# Reading the interface of a helical minibinder

Our starting design is a 72-residue minibinder that lays its third helix across a bacterial CheW-like domain-containing protein.

Target: MKMLFNKIYLLLKFDDRYLLLPQSDIELVETTSAFSRYELEEVMTFNLNKDLLIQPNSKKSNYIVLFKVELIALLCEEVENIKCEEIDVQELSSVMKLSKSPVTHLAIYKDQIACVSNSKALVKYLLEL

Starting design: NEEEAEMKEFMAIIEEAKEVGDPELDELLDELEEALEEYENDPDDEEIKLKLFFAVLDIAEALIRVRRRENQ

Co-folded model of the target and the binder:
């Protein structure tokens, strides 16, 4: 039985890692150059490495993904819309016992393992709540 | 306990990877050994736990690729 309840996900690529987020959690996706035109001065942007750890120096990334619920955004190299039917959710329940991990599920997409998360889990993780 | 169950899952993946003998898996197993040493020295560090989780995930992903080739 699939554990994904949303119809469309964004697949974010950064540093050879893939992260799946519900499209419904996302306010906008823009190129980093175009984003400056939105004049959103108080947006916190985060750059993540392959282990989902915050990197202090941002690599030049092509896209910014802004959450609806907070003025928080992720930088990433690539972003793609994926229908839930294209994703094979895996149950690794013991892996989910890492108390501060933002990962809620693992999924297989085209022979790759992607981490599934959501804006609530990521905000808690990124702000160390 | 939950940590004991988690270690059993990790060990099963690791044992499978060792039996394959693939150069990519061998390199990933070396990286995992380093992550395990860090974990043993500081098992309550959340960043170290996350690095260990992803070291195992990398092996699981590589195993998927190997099995795909064998089933062609």
């Amino acid at each position: 039985m699939k554990m994904l309840f949303n119809k469309i996900y964004l697949l974010l690529k950064f540093d050879d890692r893939y992260l799946l987020l519900p499209q419904s959690d996302i306010e906008l996706v823009e190129t980093t150059s175009a984003f400056s035109r939105y004049e959103l001065e108080e947006v916190m942007t985060f750059n993540l490495n392959k282990d989902l750890l915050i990197q202090p120096n941002s690599k030049k990334s092509n896209y910014i993904v802004l959450f609806k619920v907070e003025l928080i955004a992720l930088l990433c190299e690539e972003v793609e819309n994926i229908k839930c039917e294209e994703i094979d959710v895996q149950e690794l329940s013991s892996v989910m016992k890492l108390s501060k991990s933002p990962v809620t599920h693992l999924a297989i997409y085209k022979d790759q393992i992607a981490c599934v998360s959501n804006s609530k889990a990521l905000v808690k993780y990124l702000l160390e709540l | 306990n939950e940590e004991e169950a988690e270690m059993k899952e990790f060990m099963a993946i690791i044992e499978e990877a060792k039996e394959v003998g693939d150069p990519e898996l061998d390199e990933l197993l070396d990286e995992l050994e380093e992550a395990l040493e860090e974990y043993e020295n500081d098992p309550d560090d959340e960043e170290i736990k996350l690095k260990l989780f992803f070291a195992v995930l990398d092996i699981a992903e590589a195993l998927i690729r190997v099995r795909r080739r064998e089933n062609q």

Midway along that helix, F53, F54 and L57 meet a largely hydrophobic patch including target L52, L98, L106 and I113. The binder's D58 and R68 form salt bridges with target R17 and D111, respectively, while helix 1 touches target S94. Every structure and outcome here comes from computation, with nothing measured at the bench.

Each step mutates the template, our best design so far. Residues are the binder's unless assigned to the target.

## Along helix 3

Problem: E6 touches target S94, E46 hydrogen-bonds to target S99, and F53 rests against target L98 and L106. Does predicted binding rise after E6->G, E46->V and F53->I?

Solution: No, it falls, so the template stays. G6 and V46 make no lasting contact, and I53 shifts to target V95 and S99. Any of these changes could be responsible.

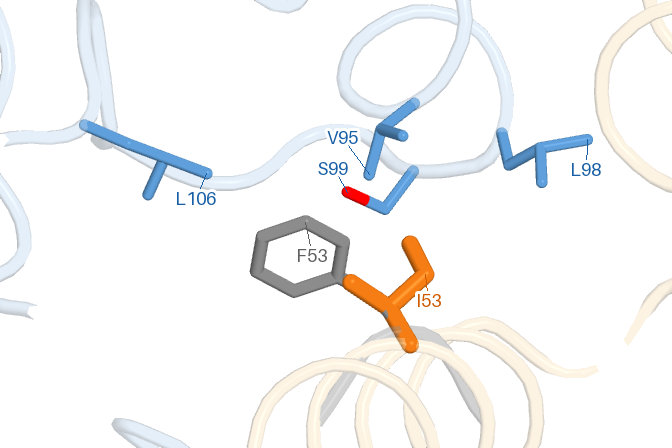
F53->I beside target V95, L98, S99 and L106, with the old side chain gray, the new one orange and target residues blue. Dashes in these pictures mark polar contacts in a single prediction; the text follows the consensus of the predictions, so the two can differ.

Problem: L57 touches target L106 and I113, and E61 hydrogen-bonds to the backbone of target I113. Is the variant with L57->V and E61->Q predicted to bind less well?

Solution: No, it should bind better, and becomes the template. V57 keeps both partners, while Q61 adds a hydrogen bond to target D111's backbone. That may help: an amide can donate a hydrogen bond where a carboxylate cannot.

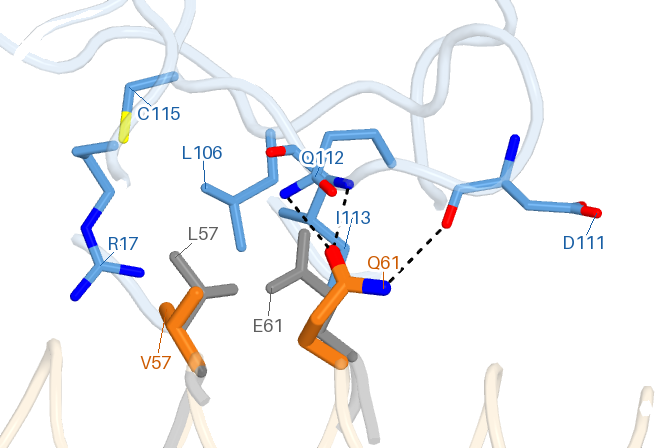
E61->Q and L57->V near target L106, D111, Q112 and I113.

Problem: K49 touches target L98 and S99; L50, target S99, S101 and Y125; and F54, target R17, D51, L52 and C115. Would K49->Q, L50->M and F54->S hurt the modelled grip?

Solution: No, they improve it, and all carry forward. The binder shifts: Q49 hydrogen-bonds to target S99 and K100, M50 reaches target L52, L53 and P102, and S54 hydrogen-bonds to target D51. A small polar residue may suit the charged surroundings of position 54, though no mutation is isolated.

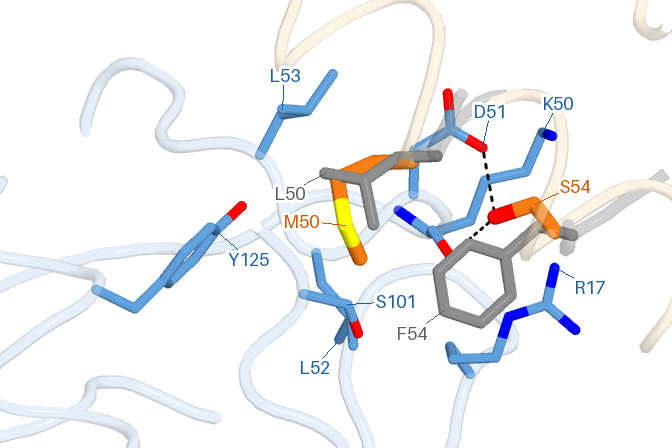
L50->M and F54->S among target R17, D51, L52, L53 and Y125.

Problem: F53 now occupies a pocket of target L92, M96, L98, V103, L106 and C115. S54 bonds to target D51, and V57 touches target R17. How do F53->I, S54->Y and V57->W change predicted affinity?

Solution: They lower it sharply, and we keep the template. No reliable bound arrangement emerges, so crowding by the two large rings is only a guess.

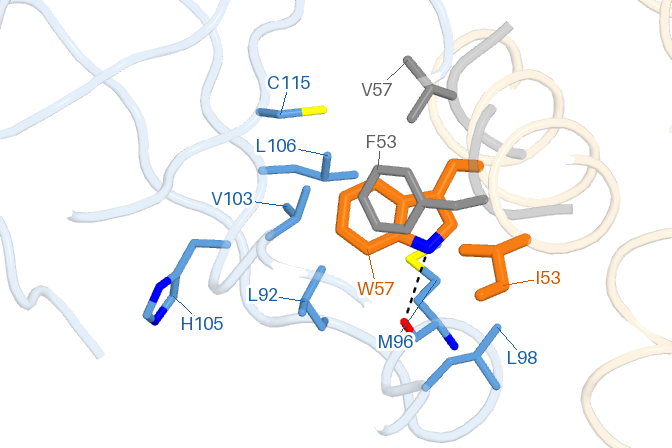
F53->I and V57->W with target M96, L98, V103 and L106.

## The ends of helix 3

Problem: E6 forms a salt bridge with target K97, E38 has no steady partner, and E46 touches target K100 and Y125. Would E6->K, E38->L and E46->I tighten or loosen the predicted grip?

Solution: Tighten it, giving a new template. I46 extends its contacts to target E128 and L129, while K6, E9 and I13 settle against target V95. Better hydrophobic packing at either site could explain the gain. L38 stays off the target.

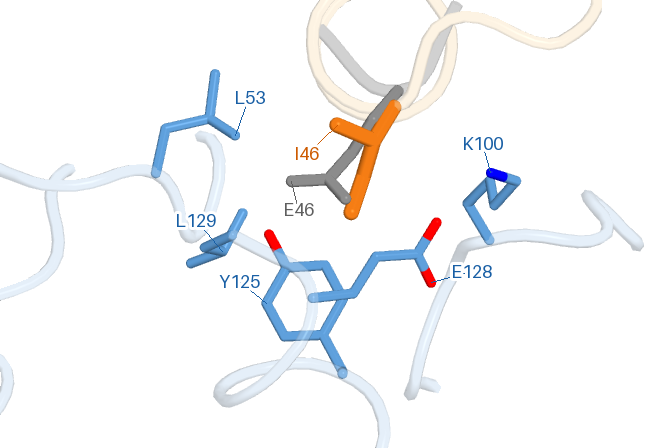
E46->I beside target K100, Y125, E128 and L129.

Problem: R68 forms a salt bridge with target D111, while A12 and E70 make no steady contact. Are A12->K, R68->I and E70->R a predicted upgrade?

Solution: No, more of a sidegrade, and we leave them behind. I68 still touches target D111, and the other two remain free. The salt bridge seems dispensable, perhaps because water competes for its charges.

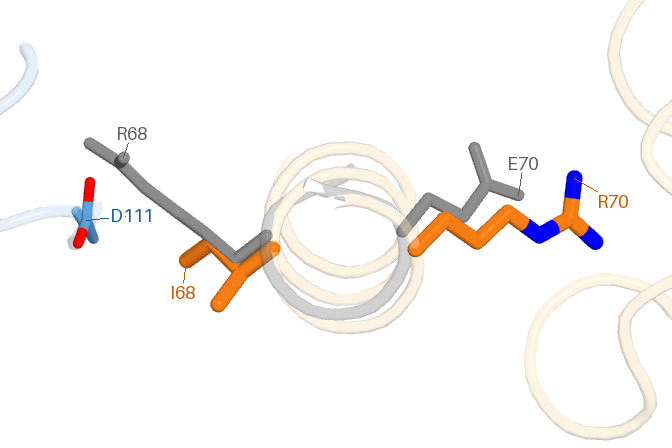
R68->I and E70->R with target D111.

## The middle of the interface and its flanks

Problem: A60 grazes target I113, and R68 pairs with target D111. Does computed binding rise after A60->Y and R68->I?

Solution: No, it stays about flat, and the template stands. Y60 hydrogen-bonds to target S93 and lies against target M96 and L106, while I68 loses the salt bridge. These effects may cancel, or both may be small.

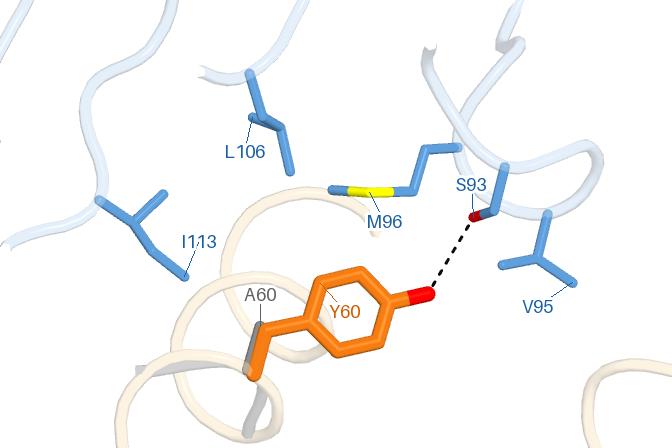
A60->Y near target S93, M96, L106 and I113.

Problem: F53 fills its pocket, S54 hydrogen-bonds to target R17, K50 and D51, and I64 touches target I108, D111 and I113. Is the variant with F53->E, S54->W and I64->K expected to bind less well?

Solution: Yes, far less well, and we discard it. It has no dependable placement on the target. Charges at hydrophobic sites and bulk at a polar one are all plausible causes.

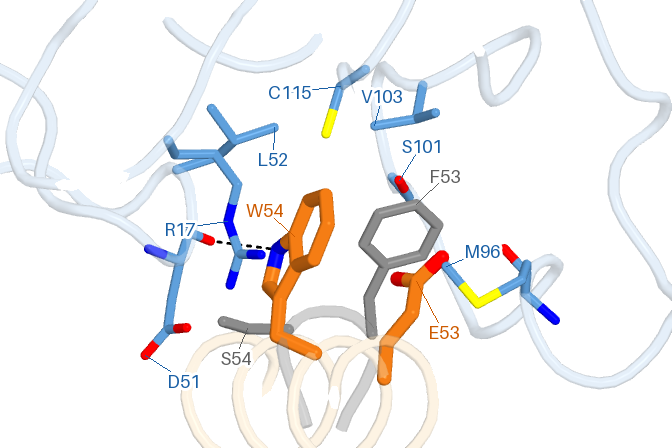
F53->E and S54->W among target R17, D51, M96 and V103.

Problem: K51 touches target D51 and L53, V57 meets target R17, and Q61 bonds to the backbone of target D111 and I113. Would K51->H, V57->A and Q61->K hurt the modelled grip?

Solution: Yes, they weaken it, so none is kept. H51 and A57 only brush the target, and K61 trades both backbone bonds for one hydrogen bond to target Q112. Thinner packing and lost bonds probably share the blame.

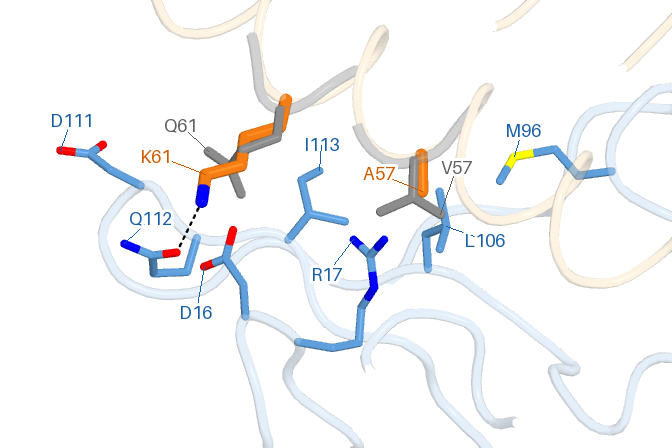
Q61->K and V57->A near target R17, D111, Q112 and I113.

Problem: M11 has no steady partner, and A60 just reaches target I113. How do M11->K and A60->Y change predicted affinity?

Solution: They probably leave it unchanged, so the template remains. K11 stays clear, and Y60 again meets target S93, M96 and L106. With R68 retained this time, the tyrosine's extra contacts appear to add little.

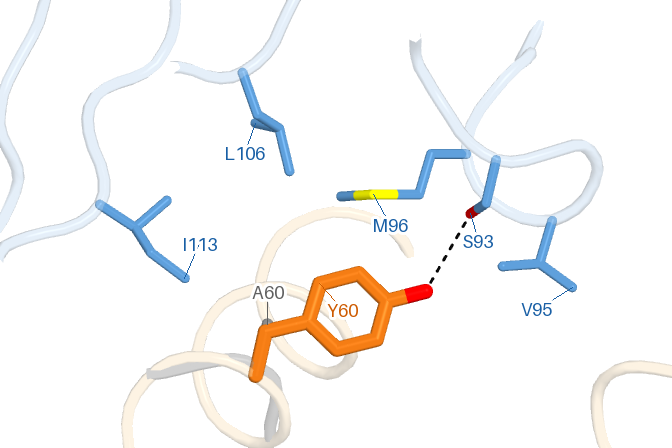
A60->Y alongside target S93, V95, M96 and L106.

Problem: E9 hydrogen-bonds to target S94, Q49 bonds to the backbone of target S99 and K100, and D58 forms salt bridges with target R17 and K50. Would E9->K, Q49->Y and D58->M tighten or loosen the computed grip?

Solution: Loosen it greatly, and we drop them. K9 keeps its hydrogen bond, but Y49 bonds to target M96's backbone instead, and M58 only grazes target R17. Losing two polar anchors together is the likely cost.

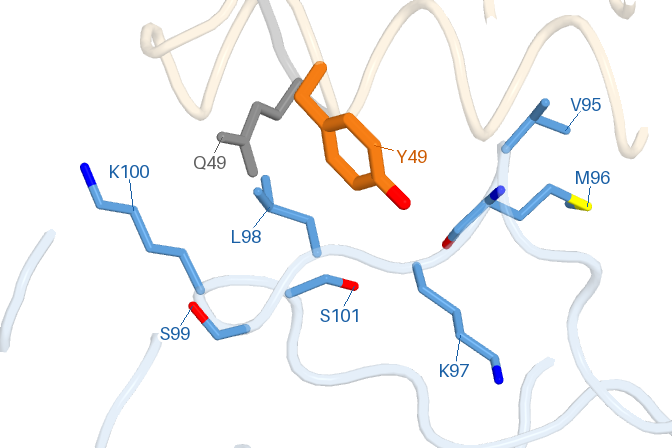
Q49->Y beside target M96, L98, S99 and K100.

Problem: E19 has no steady contact, and K51 lies against target D51 and L53. Are E19->A and K51->R a predicted upgrade?

Solution: No, a sideways move, and neither carries forward. A19 stays free and R51 merely skims target D51, suggesting that the lysine's packing contributes little.

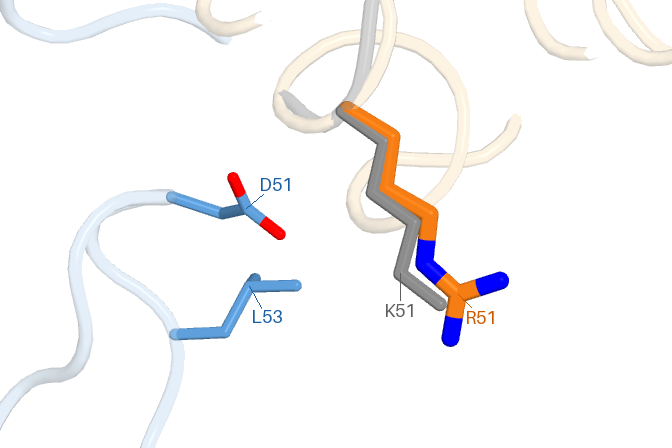
K51->R with target D51 and L53.

## Helices 1 and 3 together

Problem: F10 and I13 touch target V95, and I64 meets target I108, D111 and I113. Does predicted binding rise after F10->L, I13->E and I64->F?

Solution: No, it falls, and the template holds. L10 still reaches target V95, but E13, K6 and E9 lose it, and F64 loses target I113. Poorer hydrophobic packing at either site may be the reason.

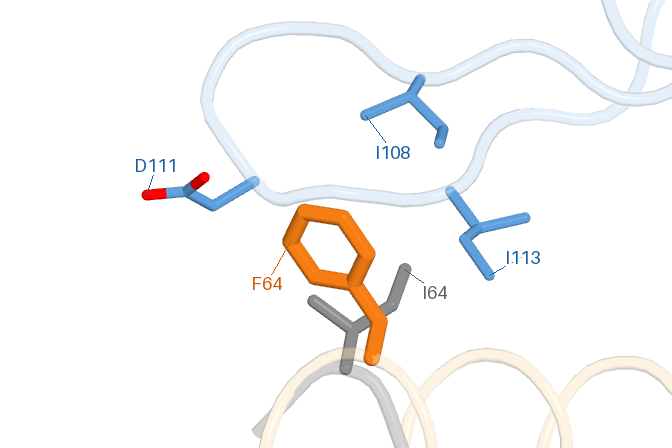
I64->F against target I108, D111 and I113.

Problem: K51 touches target D51 and L53, F53 sits in its pocket, and A60 grazes target I113. Is the variant with K51->I, F53->Y and A60->R predicted to bind less well?

Solution: Yes, much less well, so we set it aside. Y53 gains target L106 but loses target L92 and L98, while I51 and R60 make only glancing contacts. A hydroxyl inside the pocket, or a charge beside it, may be costly to strip of water.

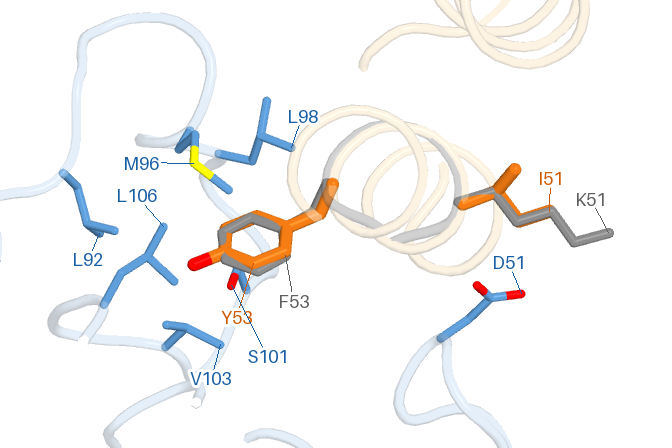
F53->Y and K51->I among target D51, L92, M96, L98 and L106.

Problem: F10 rests on target V95, and R68 pairs with target D111. Would F10->Y and R68->I hurt the modelled grip?

Solution: No, it should hold steady, and the template is unchanged. Y10 keeps its packing and adds a hydrogen bond to target V95's backbone, while I68 again gives up the salt bridge. Neither change seems to matter much.

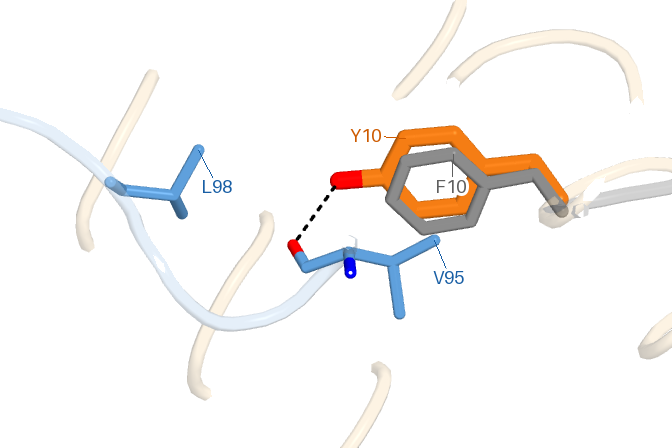
F10->Y near target V95 and L98.

Problem: E9 touches target S94 and V95, F10 also meets target V95, and F53 fills its pocket. How do E9->D, F10->E and F53->A change predicted affinity?

Solution: They probably lower it, and we retain the template. D9 loses contact, E10 still touches target V95, and A53 reaches only target M96. An underfilled pocket and a looser helix 1 are both plausible reasons.

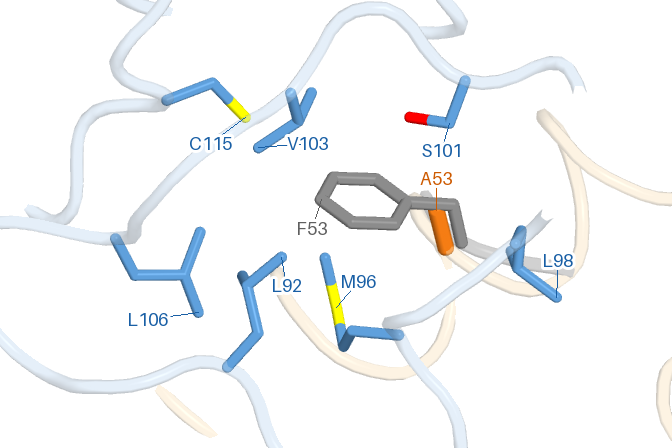
F53->A among target L92, M96, L98, V103 and C115.

## The whole interface

The best design carries E6->K, E38->L, E46->I, K49->Q, L50->M, F54->S, L57->V and E61->Q. It is predicted to bind far better than the start, with a confidently modelled interface.

Final design: NEEEAKMKEFMAIIEEAKEVGDPELDELLDELEEALELYENDPDDIEIQMKLFSAVVDIAQALIRVRRRENQ

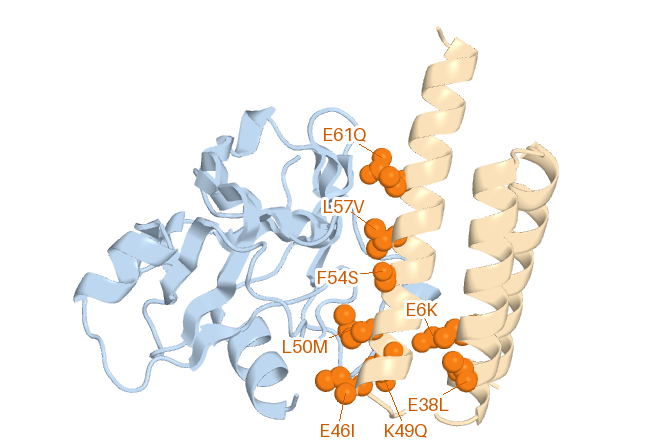
The final complex, with the target pale blue, the binder pale orange and side chains that differ from the start as orange spheres.

What, then, does this target want? Because the mutations come in groups, each preference is an inference. The predictions favor phenylalanine at 53, in the pocket around target M96, L98 and V103. They also favor hydrophobic support from I46 and M50 near target Y125, I64 on target I108 and I113, and I13 with an aromatic residue at 10 against target V95.

Around that packing, they favor glutamines at 49 and 61 to bond with the target backbone, a small polar residue at 54, and an acid at 58 facing target R17 and K50. Position 68 is tolerant, and tyrosine at 60 adds little. The changes to avoid are those seen in designs predicted to bind worse: replacing F53, putting a large ring at 54, adding charge at hydrophobic contacts, and giving up the polar anchors at 49, 58 and 61.